The target was the COP-associated protein, a copper ion-binding protein from Actinomycetota; the sequence used may be a single domain of it.

Target sequence: MSTTTATVTGMTCGCCVNKVRDKVGALPGVTDVAVDLDSGTVTVDGAPVERQALADAVAAAGFALAD

The binder was an antibody Fv, with its heavy and light chains numbered sequentially as shown.

Starting design: VH: EVQLVESGGGLVQPGGSLRLSCAASGFTISNYRMHWVRQAPGKGLEWVASINVRLDVISYADSVKGRFTISADTSKNTAYLQMNSLRAEDTAVYYCARQDRGLSSRTGEPTTFLGYWGQGTLVTVSS VL: DIQMTQSPSSLSASVGDRVTITCRASQSVEDWLAWYQQKPGKAPKLLIYSADSLESGVPSRFSGSRSGTDFTLTISSLQPEDFATYYCQQSFYDPYTFGQGTKVEIK

Predicted complex (target, then binder):
Amino acid sequence: MSTTTATVTGMTCGCCVNKVRDKVGALPGVTDVAVDLDSGTVTVDGAPVERQALADAVAAAGFALAD
Amino acid sequence: EVQLVESGGGLVQPGGSLRLSCAASGFTISNYRMHWVRQAPGKGLEWVASINVRLDVISYADSVKGRFTISADTSKNTAYLQMNSLRAEDTAVYYCARQDRGLSSRTGEPTTFLGYWGQGTLVTVSS
Amino acid sequence: DIQMTQSPSSLSASVGDRVTITCRASQSVEDWLAWYQQKPGKAPKLLIYSADSLESGVPSRFSGSRSGTDFTLTISSLQPEDFATYYCQQSFYDPYTFGQGTKVEIK
Repeated sequence: MSTTTATVTGMTCGCCVNKVRDKVGALPGVTDVAVDLDSGTVTVDGAPVERQALADAVAAAGFALAD
Repeated sequence: EVQLVESGGGLVQPGGSLRLSCAASGFTISNYRMHWVRQAPGKGLEWVASINVRLDVISYADSVKGRFTISADTSKNTAYLQMNSLRAEDTAVYYCARQDRGLSSRTGEPTTFLGYWGQGTLVTVSS
Repeated sequence: DIQMTQSPSSLSASVGDRVTITCRASQSVEDWLAWYQQKPGKAPKLLIYSADSLESGVPSRFSGSRSGTDFTLTISSLQPEDFATYYCQQSFYDPYTFGQGTKVEIK
């Protein structure tokens, strides 16, 4: 369908990656989430995701969008 | 060729301060997480601090929190460790290291590890 | 903090021996485990990443494996240049932690 990318700040380890993947992956219509710890890049495939919904999911994981 | 060169170590009295430098070449530090790891004489490795340079995401070991500050200057391609209120137990060789990533053969997902290390700089805290 | 417990603390073996070093994590670190080799007076060198993946340029006699929270570094046929201390390290939880090290001596 579509691909959304965003930058997440605050991640330091594998546990952080899992938390972000889990929360973002639970958003309606999301089919895949890839998280890169070093760049902070989160790639979301599936239905288009509103930026506020993405920001809320990332915040629920304990982090923040940088962009 | 990736190289990391630490400097700034030396002899210092308890309560004193030192600033360590980690000059990087062969890569741009703003694309990586940089680490400090120390090793007391005859002892094992102890992780000290890390910084994701671009995102300014920093983490410290509890043993140094409040006393040490990790930073980077991207214009000089150099990471730093400012060490204040030094104690005898801070005596160690201090290494800087670059975090790299590689794929798990089981899952295909990346993990991270310390792929490149400098040769270290000795800090001795003694009266 | 995650405790990484290595065993043995040291060992002595002959050239050609199969050497096994273990590292146990106090809770799951998934595959976020690396093995490093450190020779006297030198910086550590990466051997194995992601629990079982061999770093480029590392001899094939080195291998890693994982069973749950137990990780194993194996040297299939010990060589004189393998005299070193070996460390495991997890990067799944902050703070990152190392095992206490295993010193390998060649008889």

The site comprised a loop from T9 to C13, the following helix from G14 to R21, and a neighboring strand and turn from V35 to G40. Binder residues carry the prefix H: or L:, and target residues carry none. Nothing was measured at the bench: all structures and outcomes were computed. Each design was made from, and compared with, the best one so far, called the working design.

The first design carried L:Y93S, in CDR-L3, where the tyrosine had rested against C15. The complex was predicted to be far looser than with the working design, and the edit was dropped. The variant could not be placed reliably on the target. Serine is much smaller than tyrosine, so the loss of a broad ring covering C15 was a plausible cause.

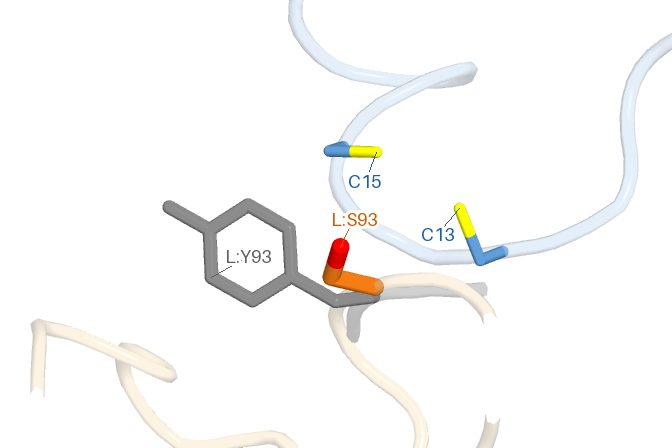
L:Y93S is shown near C13 and C15, with the old side chain in gray, the new one in orange and target residues in blue. Throughout, dashed lines are the polar contacts of just the one model drawn; a bond that most other predictions lack is treated as absent in the text.

H:T112V changed a CDR-H3 threonine that lay against L37. The variant was predicted to bind better and became the working design. Valine kept the contact with L37. It has nearly the shape of threonine, with a methyl in place of the hydroxyl, and probably suited the leucine because it brought no polar group that needed a partner.

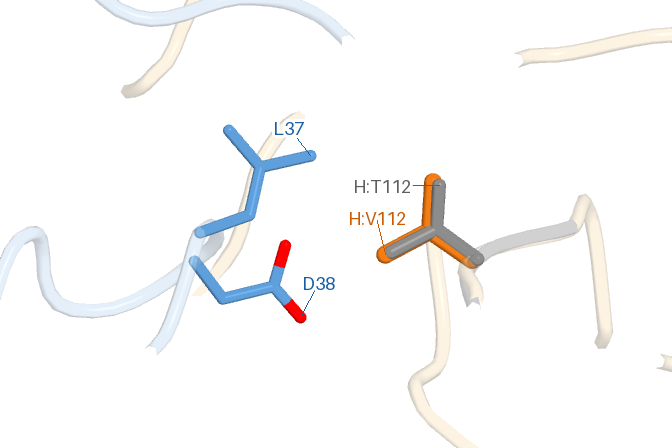
H:T112V is shown with L37 and D38.

The next design paired H:L55S with L:E30L. The CDR-H2 leucine had grazed T7 to T9 and D38 to G40, while the CDR-L1 glutamate had hydrogen-bonded to N18. The pair was expected to weaken binding greatly and was discarded. H:S55 made no lasting contact and L:L30 only brushed N18, although L:D94 gained a contact with C13. Either the lost nonpolar bulk or the lost hydrogen bond could have been responsible.

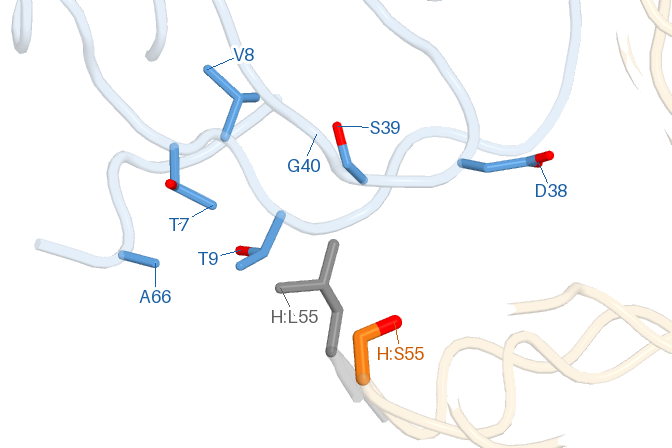
H:L55S is shown with T7 to T9, D38 to G40 and A66.

L:E55Q removed a charge from a CDR-L2 position that had no stable contact with the target. The variant roughly tied with the working design on predicted affinity and was not kept. Glutamine also stayed clear of the target, which probably explained why the charge mattered so little.

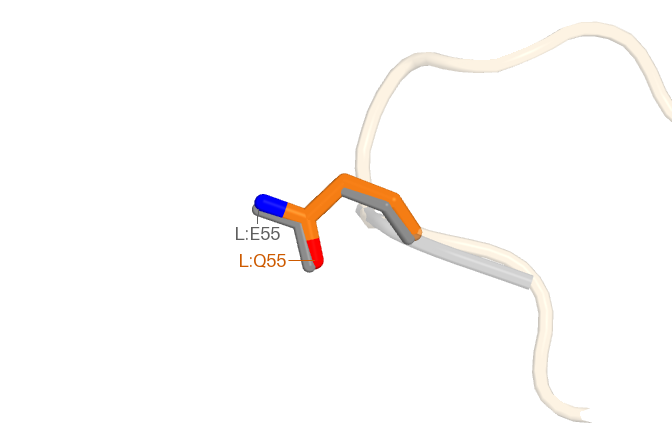
L:E55Q is shown, with no target residue close enough to draw.

L:E30N was then combined with L:Y96S. The glutamate had bonded to N18, and the CDR-L3 tyrosine had bonded to the backbone of T12 while lying against C13. The computed outcome was strongly negative for binding, and both edits were dropped. No dependable arrangement of the complex emerged. Both replacements could still form hydrogen bonds, but their shorter side chains may have failed to reach the original partners, and serine had no ring to offer C13. Their separate effects remained unknown.

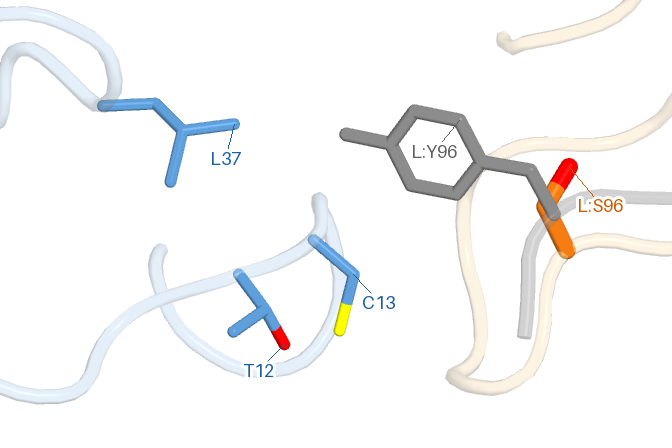
L:Y96S is shown with T12, C13 and L37.

H:R33K and L:D94A altered two residues that met T12. The CDR-H1 arginine had also hydrogen-bonded to the backbone of M11, and the CDR-L3 aspartate to T12 itself. The modelled complex was likely far looser than with the working design, so neither edit was retained. Its geometry was too uncertain to assign contacts. Lysine keeps the charge of arginine but lacks its flat array of hydrogen-bond donors, and alanine has no polar side chain, so either edit might have loosened the hold on this loop.

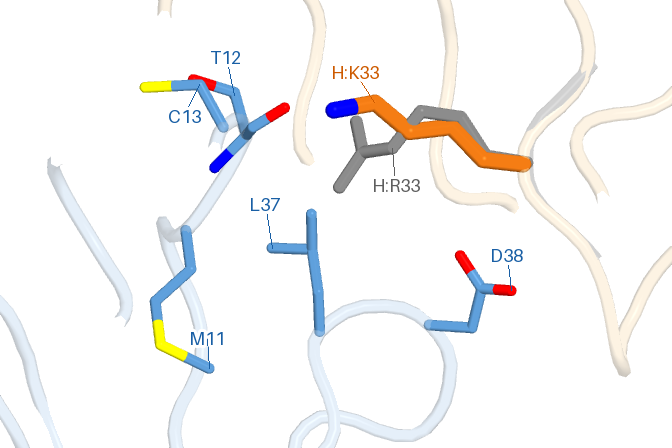
H:R33K is shown with M11, T12, C13, L37 and D38, the variant laid onto the earlier design's pose.

H:Q99L replaced a CDR-H3 glutamine that had hydrogen-bonded to D38. The variant was predicted to bind worse and was set aside. Leucine found no stable contact, and the bond from L:D94 to T12 also disappeared. Although similar in size to glutamine, leucine cannot donate a side-chain hydrogen bond, which probably left the carboxylate of D38 less well satisfied.

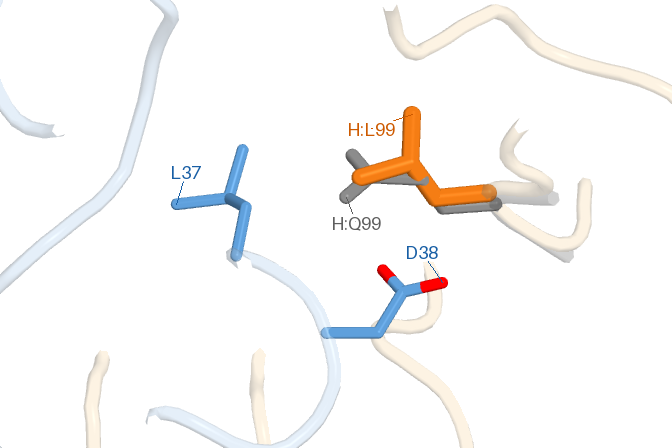
H:Q99L is shown with L37 and D38.

H:E109L replaced a CDR-H3 glutamate that had formed a salt bridge with R21. The edit was expected to leave binding about as it was, and the working design stood. The bridge vanished and leucine made no lasting contact in its place. The ion pair had apparently contributed little, as often happens when water competes for both charges.

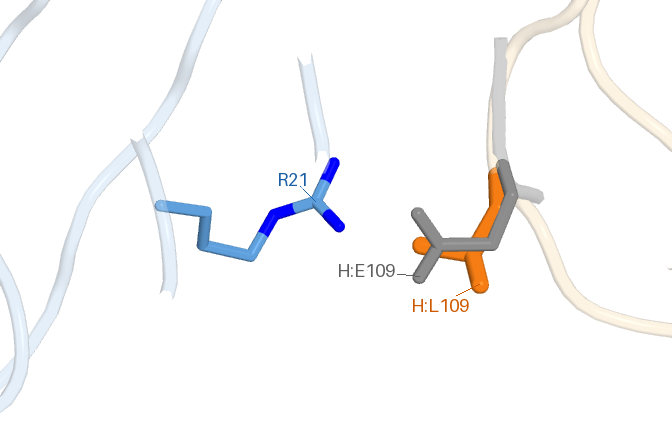
H:E109L is shown with R21.

Another design joined H:N52H to H:E109P. The CDR-H2 asparagine had bonded to the backbone of D38, and the glutamate had paired with R21. Against the working design, this variant won by a wide margin on predicted affinity, and both edits were carried forward alongside H:T112V.

H:P109 now lay against V17, while H:H52 only skimmed D38. Elsewhere, H:R33 bonded to the backbone of T12, and H:L55 gained a backbone-to-backbone hydrogen bond with G10 and a contact with S39; L:D94 lost its bond to T12. Proline restricts the backbone and may have held CDR-H3 in a shape that presented its nonpolar ring to V17, a contact leucine had not made. This comparison alone could not divide the credit between the edits.

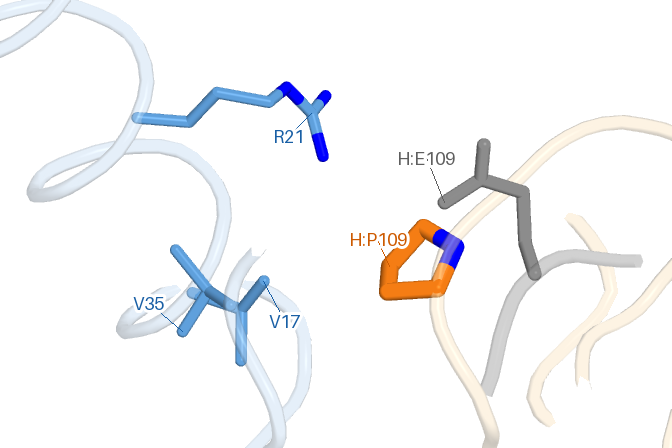
H:E109P is shown with V17, R21 and V35, the old binder laid onto the new pose.

H:D100F and L:S91G came next. The CDR-H3 aspartate had only lightly touched D38, and the CDR-L3 serine had made a backbone-to-backbone hydrogen bond with G14. The computed effect on binding was strongly negative, and the pair was dropped. Glycine preserved the bond to G14, but phenylalanine found no stable contact and the binder shifted on the target. H:R33 left T12 for the backbone of M11, and H:Q99 lost its bond to D38. A new contact between H:T111 and D38 and a restored bond from L:D94 to T12 did not compensate. The bulky ring or the flexible glycine may have disturbed the loops that positioned other contacts.

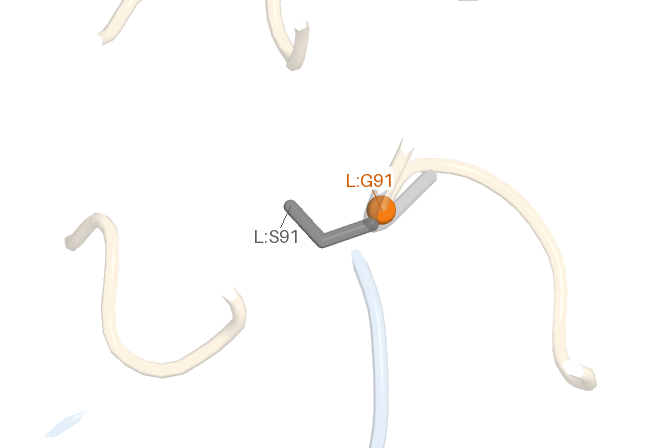
L:S91G is shown, with no target residue close enough to draw.

H:P109F was paired with L:Y93I, replacing the proline against V17 and the tyrosine against C15. The complex was predicted to be much looser than with the working design, and neither edit was kept. Phenylalanine made no lasting contact, and isoleucine merely grazed C13 and C15. H:Q99 and H:V112 both lost D38 and L:F92 lost N18, though H:H52 gained a bond to the D38 backbone. Both replacements were hydrophobic, which suggested that shape mattered as well at one or both positions.

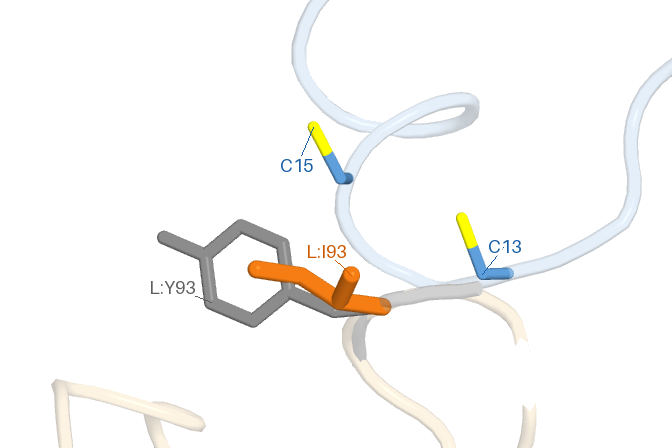
L:Y93I is shown with C13 and C15.

H:P109E returned glutamate to the position where proline met V17, leaving H:H52 in place. The variant was predicted to bind worse, so proline stayed. Glutamate made no stable contact and did not recover the salt bridge with R21. H:V112 also lost D38, and L:W32 lost V17. This single reversion showed that proline contributed in its own right, probably through both its packing and its influence on the loop.

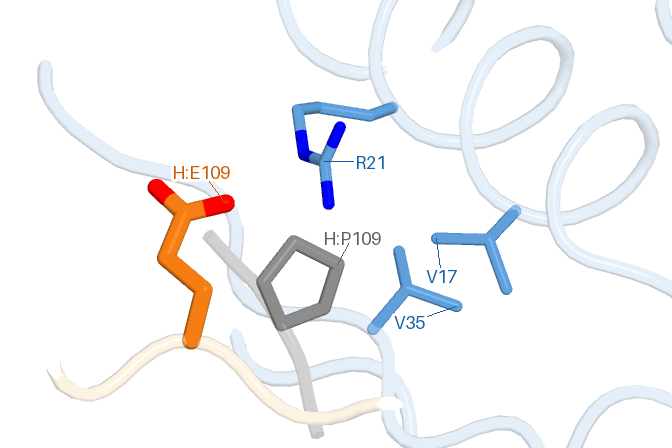
H:P109E is shown with V17, R21 and V35.

H:V112P altered the valine that lay against L37 and D38 in the working design. The edit was expected to weaken binding and was discarded. Proline kept L37 but lost D38, while the backbone of H:R101 gained a bond to D38 and L:W32 reached C13. These mixed changes did not clearly explain the result, although the constrained backbone of proline may have fitted this part of the loop poorly.

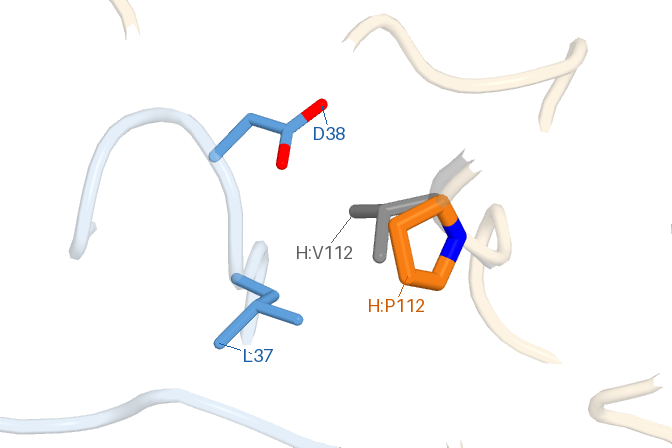
H:V112P is shown with L37 and D38.

H:L55P replaced the leucine that rested on S39 and G40 and bonded through its backbone to G10. The variant lost heavily to the working design on predicted affinity and was dropped. Proline contacted only T9. In addition, H:R33 lost its hold on T12, and H:R54 lost its bond to the S39 backbone. Proline lacks both a backbone amide hydrogen and the reach of leucine, and it probably distorted CDR-H2 enough to unsettle neighboring contacts.

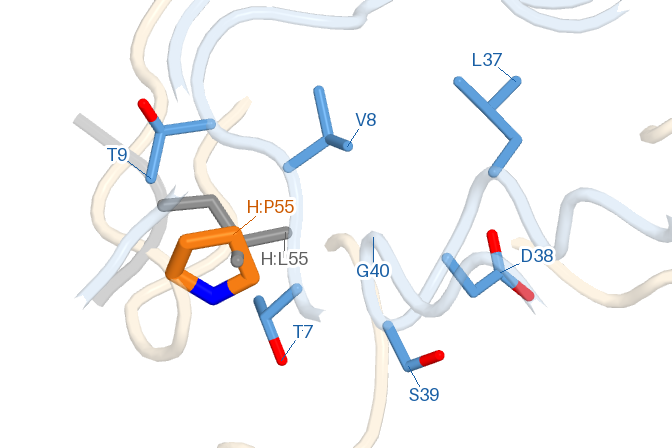
H:L55P is shown with T7 to T9 and L37 to G40.

H:L55I exchanged the same leucine, with its contacts to G10, S39 and G40, for an isomer. The computed outcome was negative for binding, and leucine was retained. Isoleucine preserved the backbone bond with G10 but no longer packed against S39 and G40. H:V112 lost D38, while H:H52 gained a bond to its backbone. Isoleucine branches closer to the main chain, and that shape probably fitted the target's turn less well.

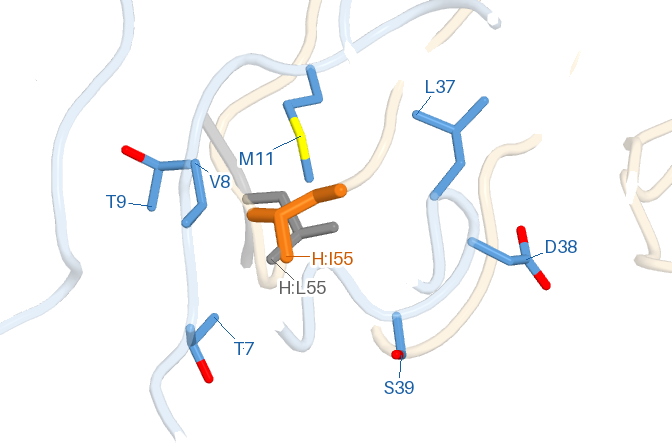
H:L55I is shown with T7 to T9, M11 and L37 to S39.

The best design overall therefore carried H:N52H, H:E109P and H:T112V, with the light chain unchanged. It was predicted to bind far better than the starting design, and its interface was modelled with confidence.

Final design: VH: EVQLVESGGGLVQPGGSLRLSCAASGFTISNYRMHWVRQAPGKGLEWVASIHVRLDVISYADSVKGRFTISADTSKNTAYLQMNSLRAEDTAVYYCARQDRGLSSRTGPPTVFLGYWGQGTLVTVSS VL: DIQMTQSPSSLSASVGDRVTITCRASQSVEDWLAWYQQKPGKAPKLLIYSADSLESGVPSRFSGSRSGTDFTLTISSLQPEDFATYYCQQSFYDPYTFGQGTKVEIK

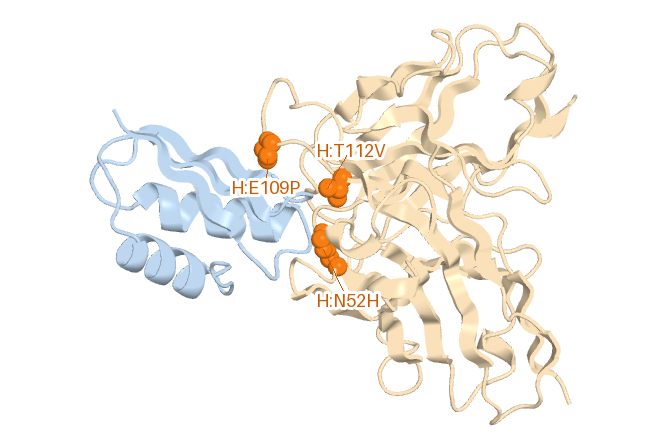
The whole final complex is shown with the target in pale blue, the binder in pale orange and the side chains that differ from the start as orange spheres.

The predictions favored compact nonpolar side chains against the target's hydrophobic residues: proline at H:109 against V17, and valine at H:112 against L37 and D38. They favored leucine at H:55, where it covered S39 and G40 while its backbone bonded to G10. The acidic residues of the target had polar partners, with H:Q99 preferred over leucine at D38 and H:R101 forming a salt bridge with D36. H:H52 belonged to the best design but was never changed alone.

Around the cysteines and the start of the helix, the favored interface was aromatic, with L:W32, L:F92, L:Y93 and L:Y96 supplying the packing. Hydrogen bonds ran from H:R33 and L:Y96 to the T12 backbone, from H:R54 to the S39 backbone, from L:E30 to N18, and from the backbones of L:S91 and L:F92 to G14 and C15. Of these residues, only L:Y93 was tested singly, so the evidence for the others was less direct.

The predictions argued against shrinking L:Y93 to serine, making H:99 nonpolar, placing proline at H:55 or H:112, or treating isoleucine as equivalent to leucine at H:55. They gave little reason to preserve the salt bridge with R21, and favored a close fit against V17 instead.